# Side-chain changes in a minibinder against a PTS sugar transporter subunit IIA

## The starting interface

The starting design is a 91-residue helical minibinder modelled against PTS sugar transporter subunit IIA from Pediococcus. All structures and binding effects here are model predictions, and experiments might show something different.

Target: MDSDVKCAAFIDVKVAPQKEAALATTAELLANQWSIDGKELYTSFVNREAESSTGFGDGIAIPHAKVSGLEAPVVGILTYADPVEWAAIDEQPVSLAIALIVPTKADQVHLRLLSKLARKLVDHDYAEGLRRSAHDAAQLTKQVQQALAE

Starting design: SFEAKARELLKSDSDEAIKQLLIVVKAAYMVGYDPDYVDYLLDKFEEKLPKMKDKEEQRKLKRRWLQLRRNQRRQRRRRRRRRRGRRRRRR

Computed backbone of the complex, before any changes:
Amino acid sequence: MDSDVKCAAFIDVKVAPQKEAALATTAELLANQWSIDGKELYTSFVNREAESSTGFGDGIAIPHAKVSGLEAPVVGILTYADPVEWAAIDEQPVSLAIALIVPTKADQVHLRLLSKLARKLVDHDYAEGLRRSAHDAAQLTKQVQQALAE
Amino acid sequence: SFEAKARELLKSDSDEAIKQLLIVVKAAYMVGYDPDYVDYLLDKFEEKLPKMKDKEEQRKLKRRWLQLRRNQRRQRRRRRRRRRGRRRRRR
């Protein structure tokens, strides 16, 4: 079930090195990918970010959002051509984002998927493995889908 | 698990282990893990922080830890105020 979450990867995305610019571009790409409202998605990312940074550590962020019009959760995987300041917990800029987008009424699914990602990302070797695959969209997708399946 | 990873990291005073401990605390906070356990880990990080050899990194991580502590306290205060607000509506 969670192993069937749709993923899409976008490599070497060019954004200004601020997280608001990164979130805007991320929202645009993912909205186009899955035909969801880009303004709503961006607003949802920003509202979540205002509660606390989604910059996780080891160069990785997990922006997450709920949107209307989506039938099932989706995951966008983005690598940024230039590292982005995200106020991450370890003070490192972010070069890889795993964006989790779920339907507005899917709180339990949202928490379950976010927890699976977070549990894998505290494993430094897993996080490093993602960074080593930063130019390989298929490998990044596979590694993230494997984390969601666990 | 977060608990297993934290136990492993608590065995070391190396700068890397201390930094990785803060990442575990952030992950637990982010997913809404047991708030008492998150507070426990925040306290353990505070005990470890002065042991860091890299003082520039120590100052940076202290700033992030303070932000996370504040966020955790705000969330716990918000939950208490919602409980009191529900009681007051019965008036």
């Amino acid at each position: 079930m969670d192993s069937d979450v749709k993923c899409a990867a976008f490599i070497d995305v060019k954004v200004a090195p601020q997280k608001e610019a990164a979130l805007a571009t991320t929202a645009e790409l993912l909205a186009n990918q899955w035909s969801i409202d880009g303004k709503e998605l961006y607003t949802s990312f920003v509202n979540r970010e205002a509660e606390s940074s989604t910059g996780f550590g080891d160069g990785i962020a997990i922006p997450h959002a709920k949107v209307s019009g989506l039938e099932a959760p989706v995951v966008g995987i983005l690598t940024y051509a230039d590292p982005v300041e995200w106020a991450a917990i370890d003070e490192q800029p972010v070069s890889l984002a795993i964006a989790l987008i779920v339907p507005t009424k899917a709180d339990q699914v949202h928490l379950r998927l976010l927890s699976k990602l977070a549990r894998k990302l505290v494993d430094h070797d897993y996080a490093e493995g993602l960074r080593r695959s930063a130019h390989d969209a298929a490998q990044l997708t596979k590694q993230v889908q494997q984390a969601l399946a666990e | 698990s977060f608990e297993a990873k934290a136990r492993e990291l608590l065995k070391s005073d190396s700068d890397e282990a201390i930094k990785q401990l803060l990442i575990v605390v952030k992950a637990a906070y982010m997913v809404g893990y047991d708030p008492d356990y998150v507070d426990y880990l925040l306290d353990k990080f505070e005990e470890k922080l002065p042991k860091m050899k890299d003082k520039e990194e120590q100052r940076k991580l202290k700033r992030r830890w303070l932000q996370l502590r504040r966020n955790q306290r705000r969330q716990r205060r918000r939950r208490r105020r919602r409980r009191r607000g529900r009681r007051r509506r019965r008036r």

Binder helix 2 lies across the site, with I23, A27 and M30 against target F56, and V24 and V31 against the target helix spanning L114 to V122. Binder F2 reaches that same helix from helix 1. Binder helix 4 meets the target loop from A87 to E91, where R63 and R64 form salt bridges with target E91.

## Helices 1 and 2

The first mutant, Q20Y/V24Q, has far lower predicted affinity than the starting design. Binder Q20 had hydrogen-bonded to target D58, and V24 had rested against target V122. The mutant cannot be placed reliably, so its contacts are unknown. A polar glutamine may suit the valine contact poorly, but either change could be responsible.

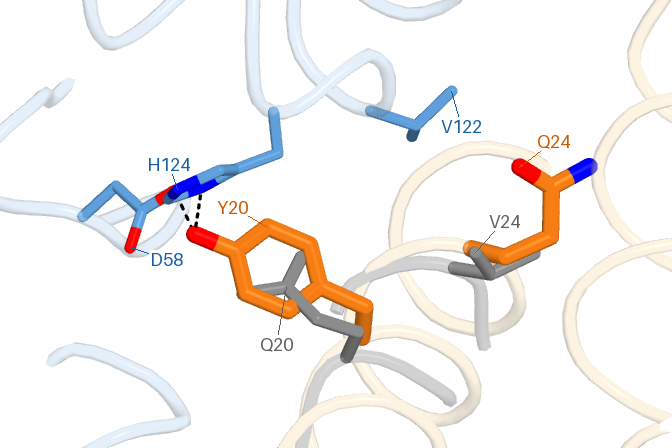
Q20Y/V24Q beside target D58, V122 and H124, with old side chains in gray, new ones in orange and target residues in blue. These views use one predicted model apiece and draw its polar contacts as dashes; a bond that most other predictions lack is treated as absent in the text.

E16K is expected to help, and it becomes the running best. Neither glutamate nor lysine keeps a consistent contact with the target, so the contacts do not explain the gain.

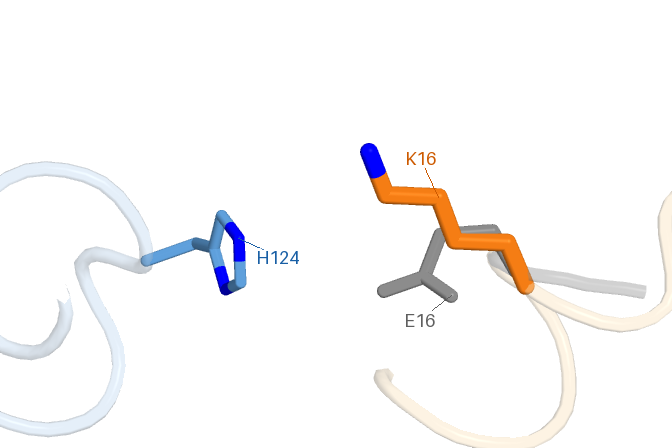
E16K with target H124.

With F2Y/L22F, predicted affinity is much lower. Binder F2 had nestled against target A118, R119 and V122, whereas tyrosine only grazes S115, A118 and R119 there. F22 loses leucine's contact with target I89, and binder K19 and I23 lose theirs with target D90. Both changed sites loosen, leaving the cause unresolved.

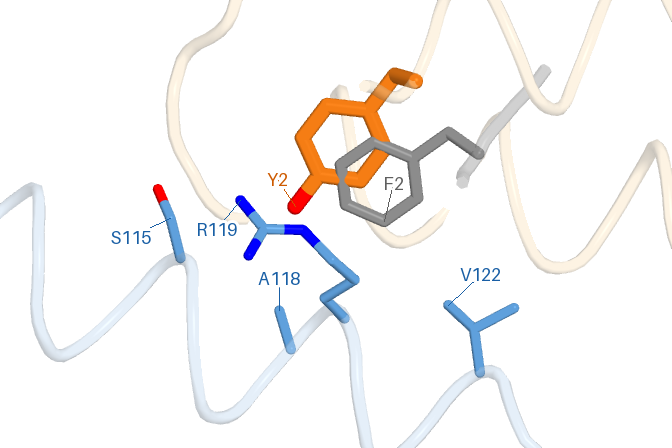
F2Y with target S115, A118, R119 and V122.

V31I leaves predicted affinity about the same and is not kept. Isoleucine meets target L114 and S115 just as valine did, suggesting that this spot has room for an extra methyl group but gains little from it.

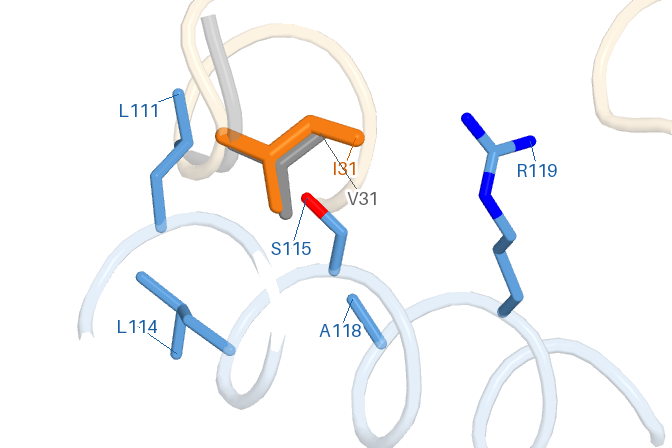
V31I with target L111, L114, S115, A118 and R119.

Predicted affinity is higher with K19R, which joins E16K in the running best. Both side chains lie against target D90, and binder L68 now reaches target I89. Arginine's broad charged group may suit the acidic loop, although no new salt bridge appears to support that reading.

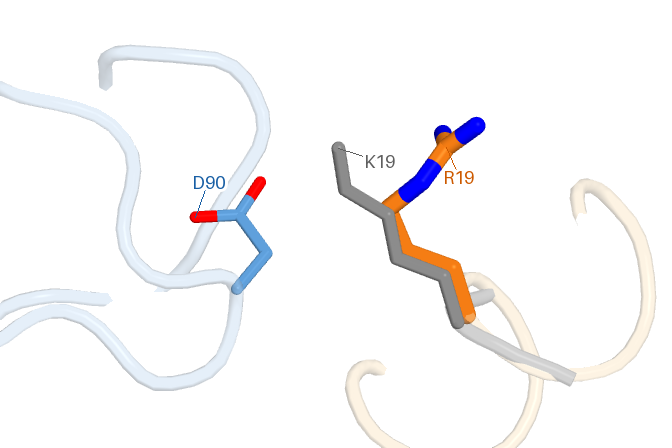
K19R with target D90.

## Helices 2 and 4 at the target loops

M30F/L68R is expected to hurt badly. Binder M30 had fitted among target T54, F56, H64 and L114, while L68 had touched target I89. No dependable binding arrangement emerges for the mutant. A rigid ring may not fit where flexible methionine did, or a charge may be unwelcome beside the isoleucine.

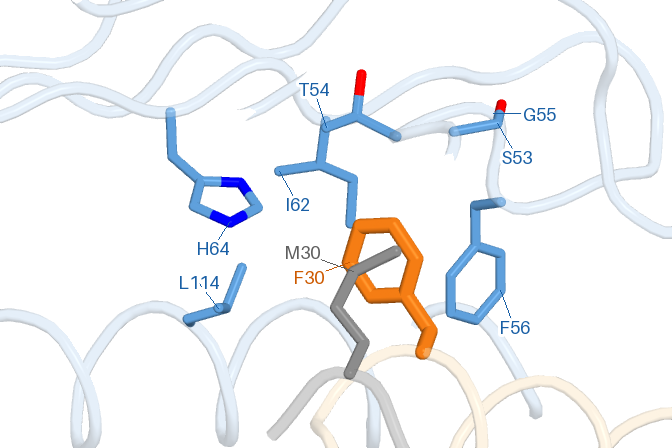
M30F amid target S53, T54, G55, F56, I62, H64 and L114.

K26L/R74Y also has far lower predicted affinity. Binder K26 had hydrogen-bonded to the backbone of target S53 and leaned on target I89, and R74 had bonded to the backbone of target E51. Both hydrogen bonds disappear, and the binder sits differently, with L26 against target F56 and V122 and Y74 making no lasting contact.

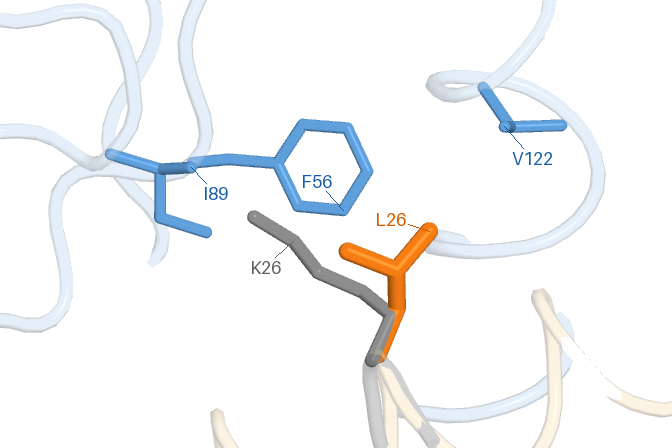
K26L with target F56, I89 and V122, the old binder overlaid on the new pose.

K16E/L68M is expected to make little difference and is set aside. Binder position 16 only brushes target H124 with either charge, and methionine touches target I89 more lightly than leucine did. Binder R19 gains salt bridges to target D58 and D90. These may offset a loss, or the lysine at 16 may matter little in this setting.

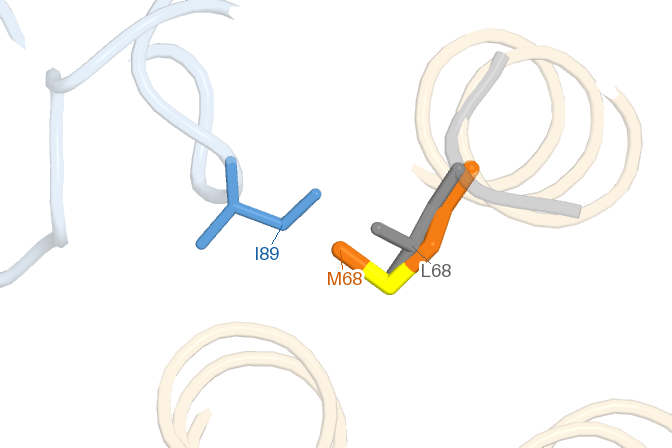
L68M with target I89.

For V24F/K26N, predicted affinity is far lower. Binder F24 still meets target V122, and N26 still meets target I89 but lacks the bond to target S53. Binder F2 loses target A118 and V122, and M30 loses target L114. The larger ring at 24 may crowd the binder away from that helix, though its effect is not isolated.

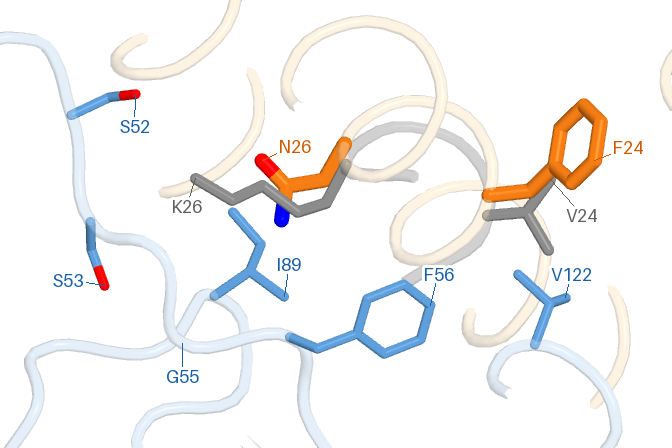
V24F/K26N with target S52, S53, G55, F56, I89 and V122.

## The helix 1 contact and the interface rim

F2Y alone is expected to hurt greatly. Of phenylalanine's partners, target A118, R119 and V122, tyrosine keeps only R119. The added hydroxyl probably fits poorly against this largely nonpolar patch, which could also account for the loss with F2Y/L22F. Salt bridges from binder R19 to target D58 and D90 appear again but do not compensate.

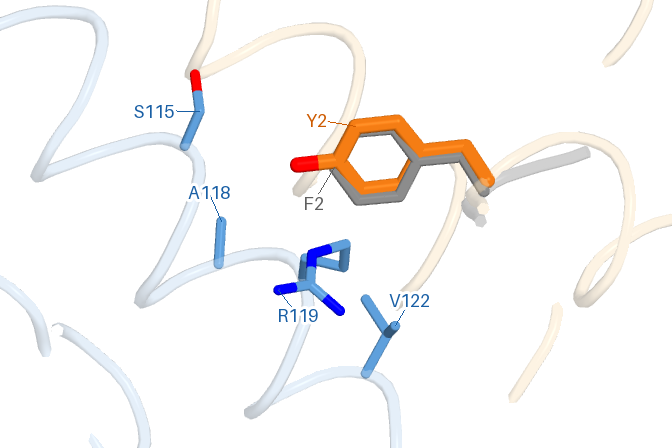
F2Y with target S115, A118, R119 and V122.

N71L has no clear effect on predicted affinity and is dropped. Asparagine and leucine both merely skim target E51 and S52, so a nonpolar side chain seems to have little surface to bury here.

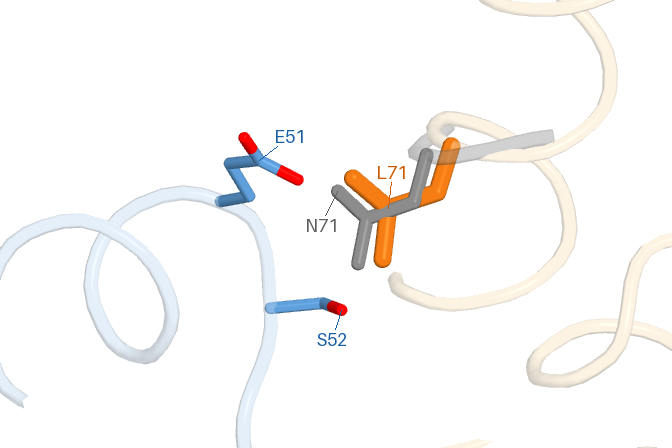
N71L with target E51 and S52.

Predicted affinity also holds steady with R74K, and the running best keeps arginine. Lysine loses the hydrogen bond to the backbone of target E51, and binder R63 loses its salt bridge to target E91. Neither link appears essential.

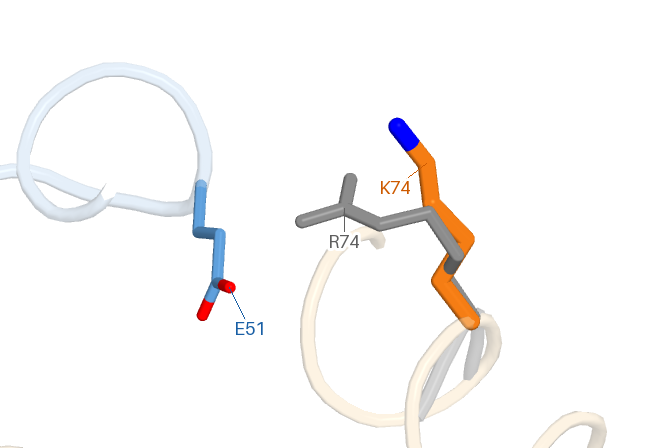
R74K with target E51.

K5E/Q20K gives much lower predicted affinity. Binder K5 had only grazed target V122 and D123, and Q20 had come to lie lightly against target H124. Now E5 presses on target V122 and K20 forms a salt bridge with target D58, while binder L68 loses target I89. An acid beside valine and near aspartate may be costly, but the contacts do not settle the cause.

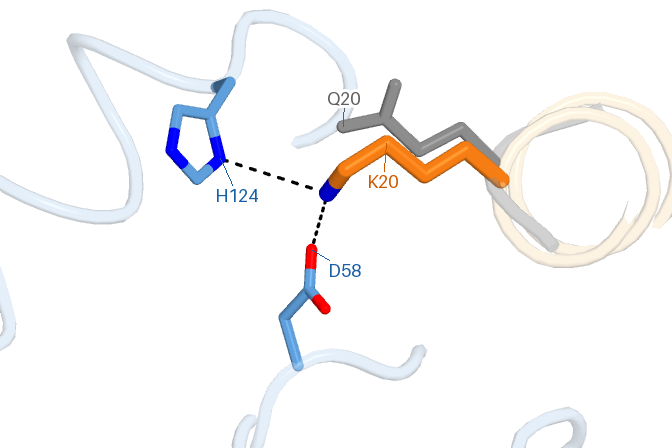
Q20K with target D58 and H124.

## Around target F56, I89 and D90

K26L/L61F is expected to hurt severely. Binder L26 trades lysine's contacts with target S53 and I89 for one with target F56, and F61 loses leucine's contact with target D90. The binder again shifts position. Both K26L mutants behave this way, which casts suspicion on the leucine, although it is never tested alone.

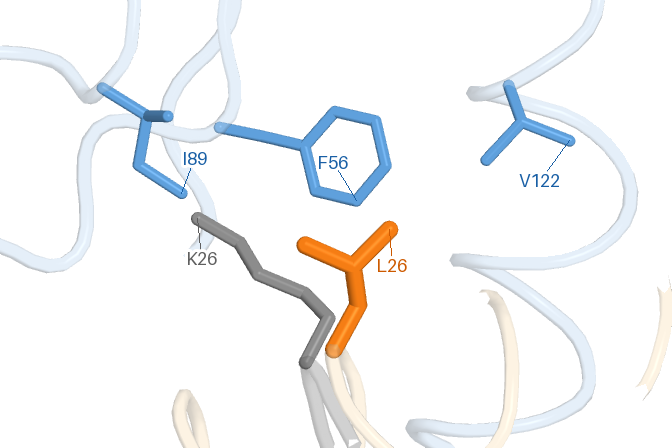
K26L with target F56, I89 and V122, the old binder overlaid on the new pose.

K26F/E57Y has higher predicted affinity and is carried forward as the running best. Binder F26 gives up the bond to target S53 but touches both target F56 and I89, a span that neither leucine nor asparagine achieved. Binder E57 had no regular partner, whereas Y57 lies against target D90 and hydrogen-bonds to its backbone, also removing a negative charge near an acidic loop. Binder R19 bridges to target D58 and D90, and Q20 bonds to target H124, while M30 loses target T54 and H64. Either change, or both, could supply the gain.

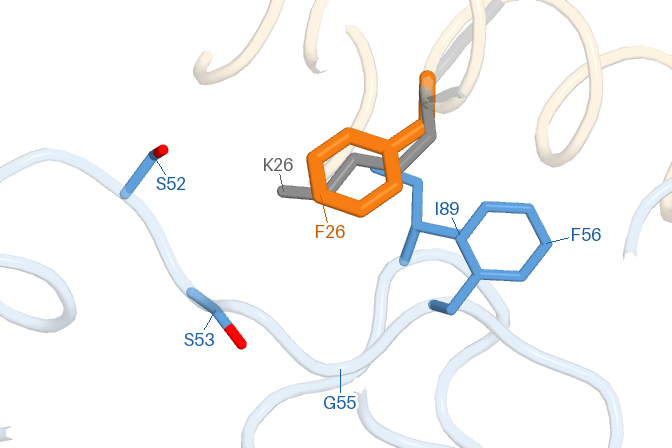
K26F with target S52, S53, G55, F56 and I89.

N71Y leaves predicted affinity essentially unchanged and is not adopted. Tyrosine makes fuller contact with target S52 than asparagine did, and binder R74 and R78 form salt bridges with target E51, but Q20 loses its bond to target H124. Extra contacts at this probably exposed edge seem to add little.

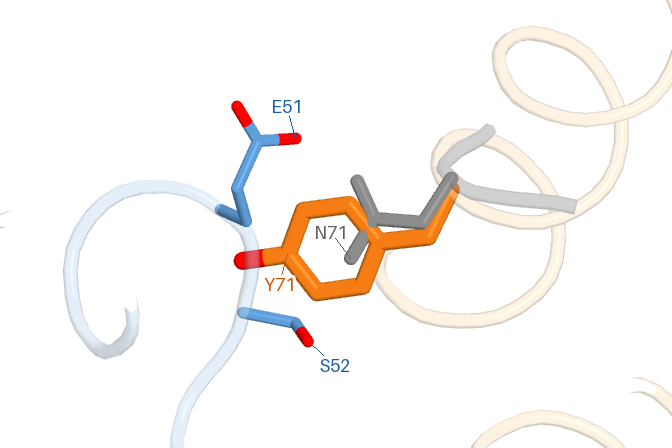
N71Y with target E51 and S52.

With R19K, predicted affinity is about the same, so arginine stays. Lysine keeps the salt bridges to target D58 and D90. Arginine's earlier advantage therefore seems to depend on the surrounding design, and here either positive side chain serves.

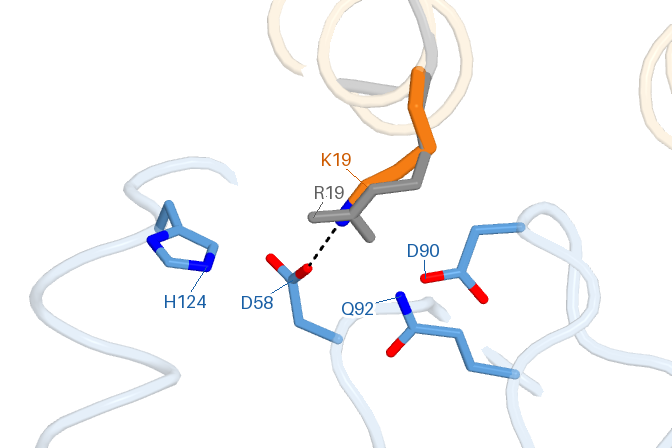
R19K with target D58, D90, Q92 and H124.

## What the target favors

The overall best design carries E16K/K19R/K26F/E57Y. Its predicted affinity is far higher than that of the starting design, and its interface is modelled with confidence.

Final design: SFEAKARELLKSDSDKAIRQLLIVVFAAYMVGYDPDYVDYLLDKFEEKLPKMKDKEYQRKLKRRWLQLRRNQRRQRRRRRRRRRGRRRRRR

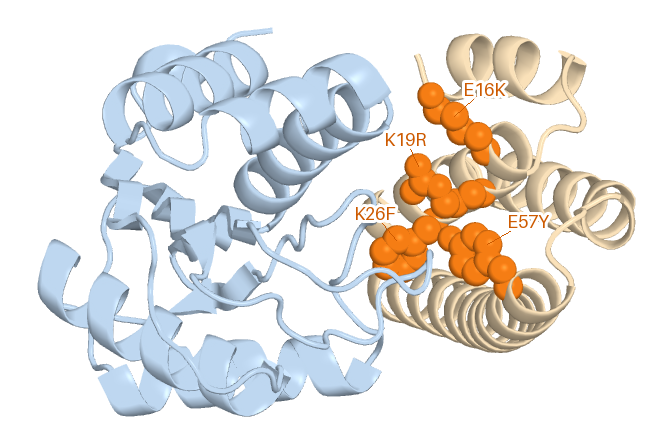
The final complex, with the target in pale blue, the binder in pale orange and side chains that differ from the start as orange spheres.

The predictions favor a nonpolar core. Binder I23, F26, A27 and M30 cover target F56, with L22 and F26 against target I89. Along the target helix from L114 to V122, they favor phenylalanine at binder position 2 and accept valine or isoleucine at 31. Mutants that replace binder V24 or M30 fare poorly, though always alongside another change.

Around that core, the predictions favor arginine or lysine at binder position 19, facing target D58 and D90. Tyrosine at 57, in combination with F26, adds a backbone hydrogen bond to target D90, while binder L61 adjoins the same residue and K60 and R64 meet target E91. Binder positions 71 and 74 tolerate the substitutions tried.

The clearest thing to avoid is tyrosine at binder position 2. Leucine or asparagine at 26, and tyrosine or lysine in place of Q20, are also suspect, on the weaker evidence of paired changes. Added salt bridges do not by themselves ensure higher predicted affinity, particularly when nonpolar contacts are lost.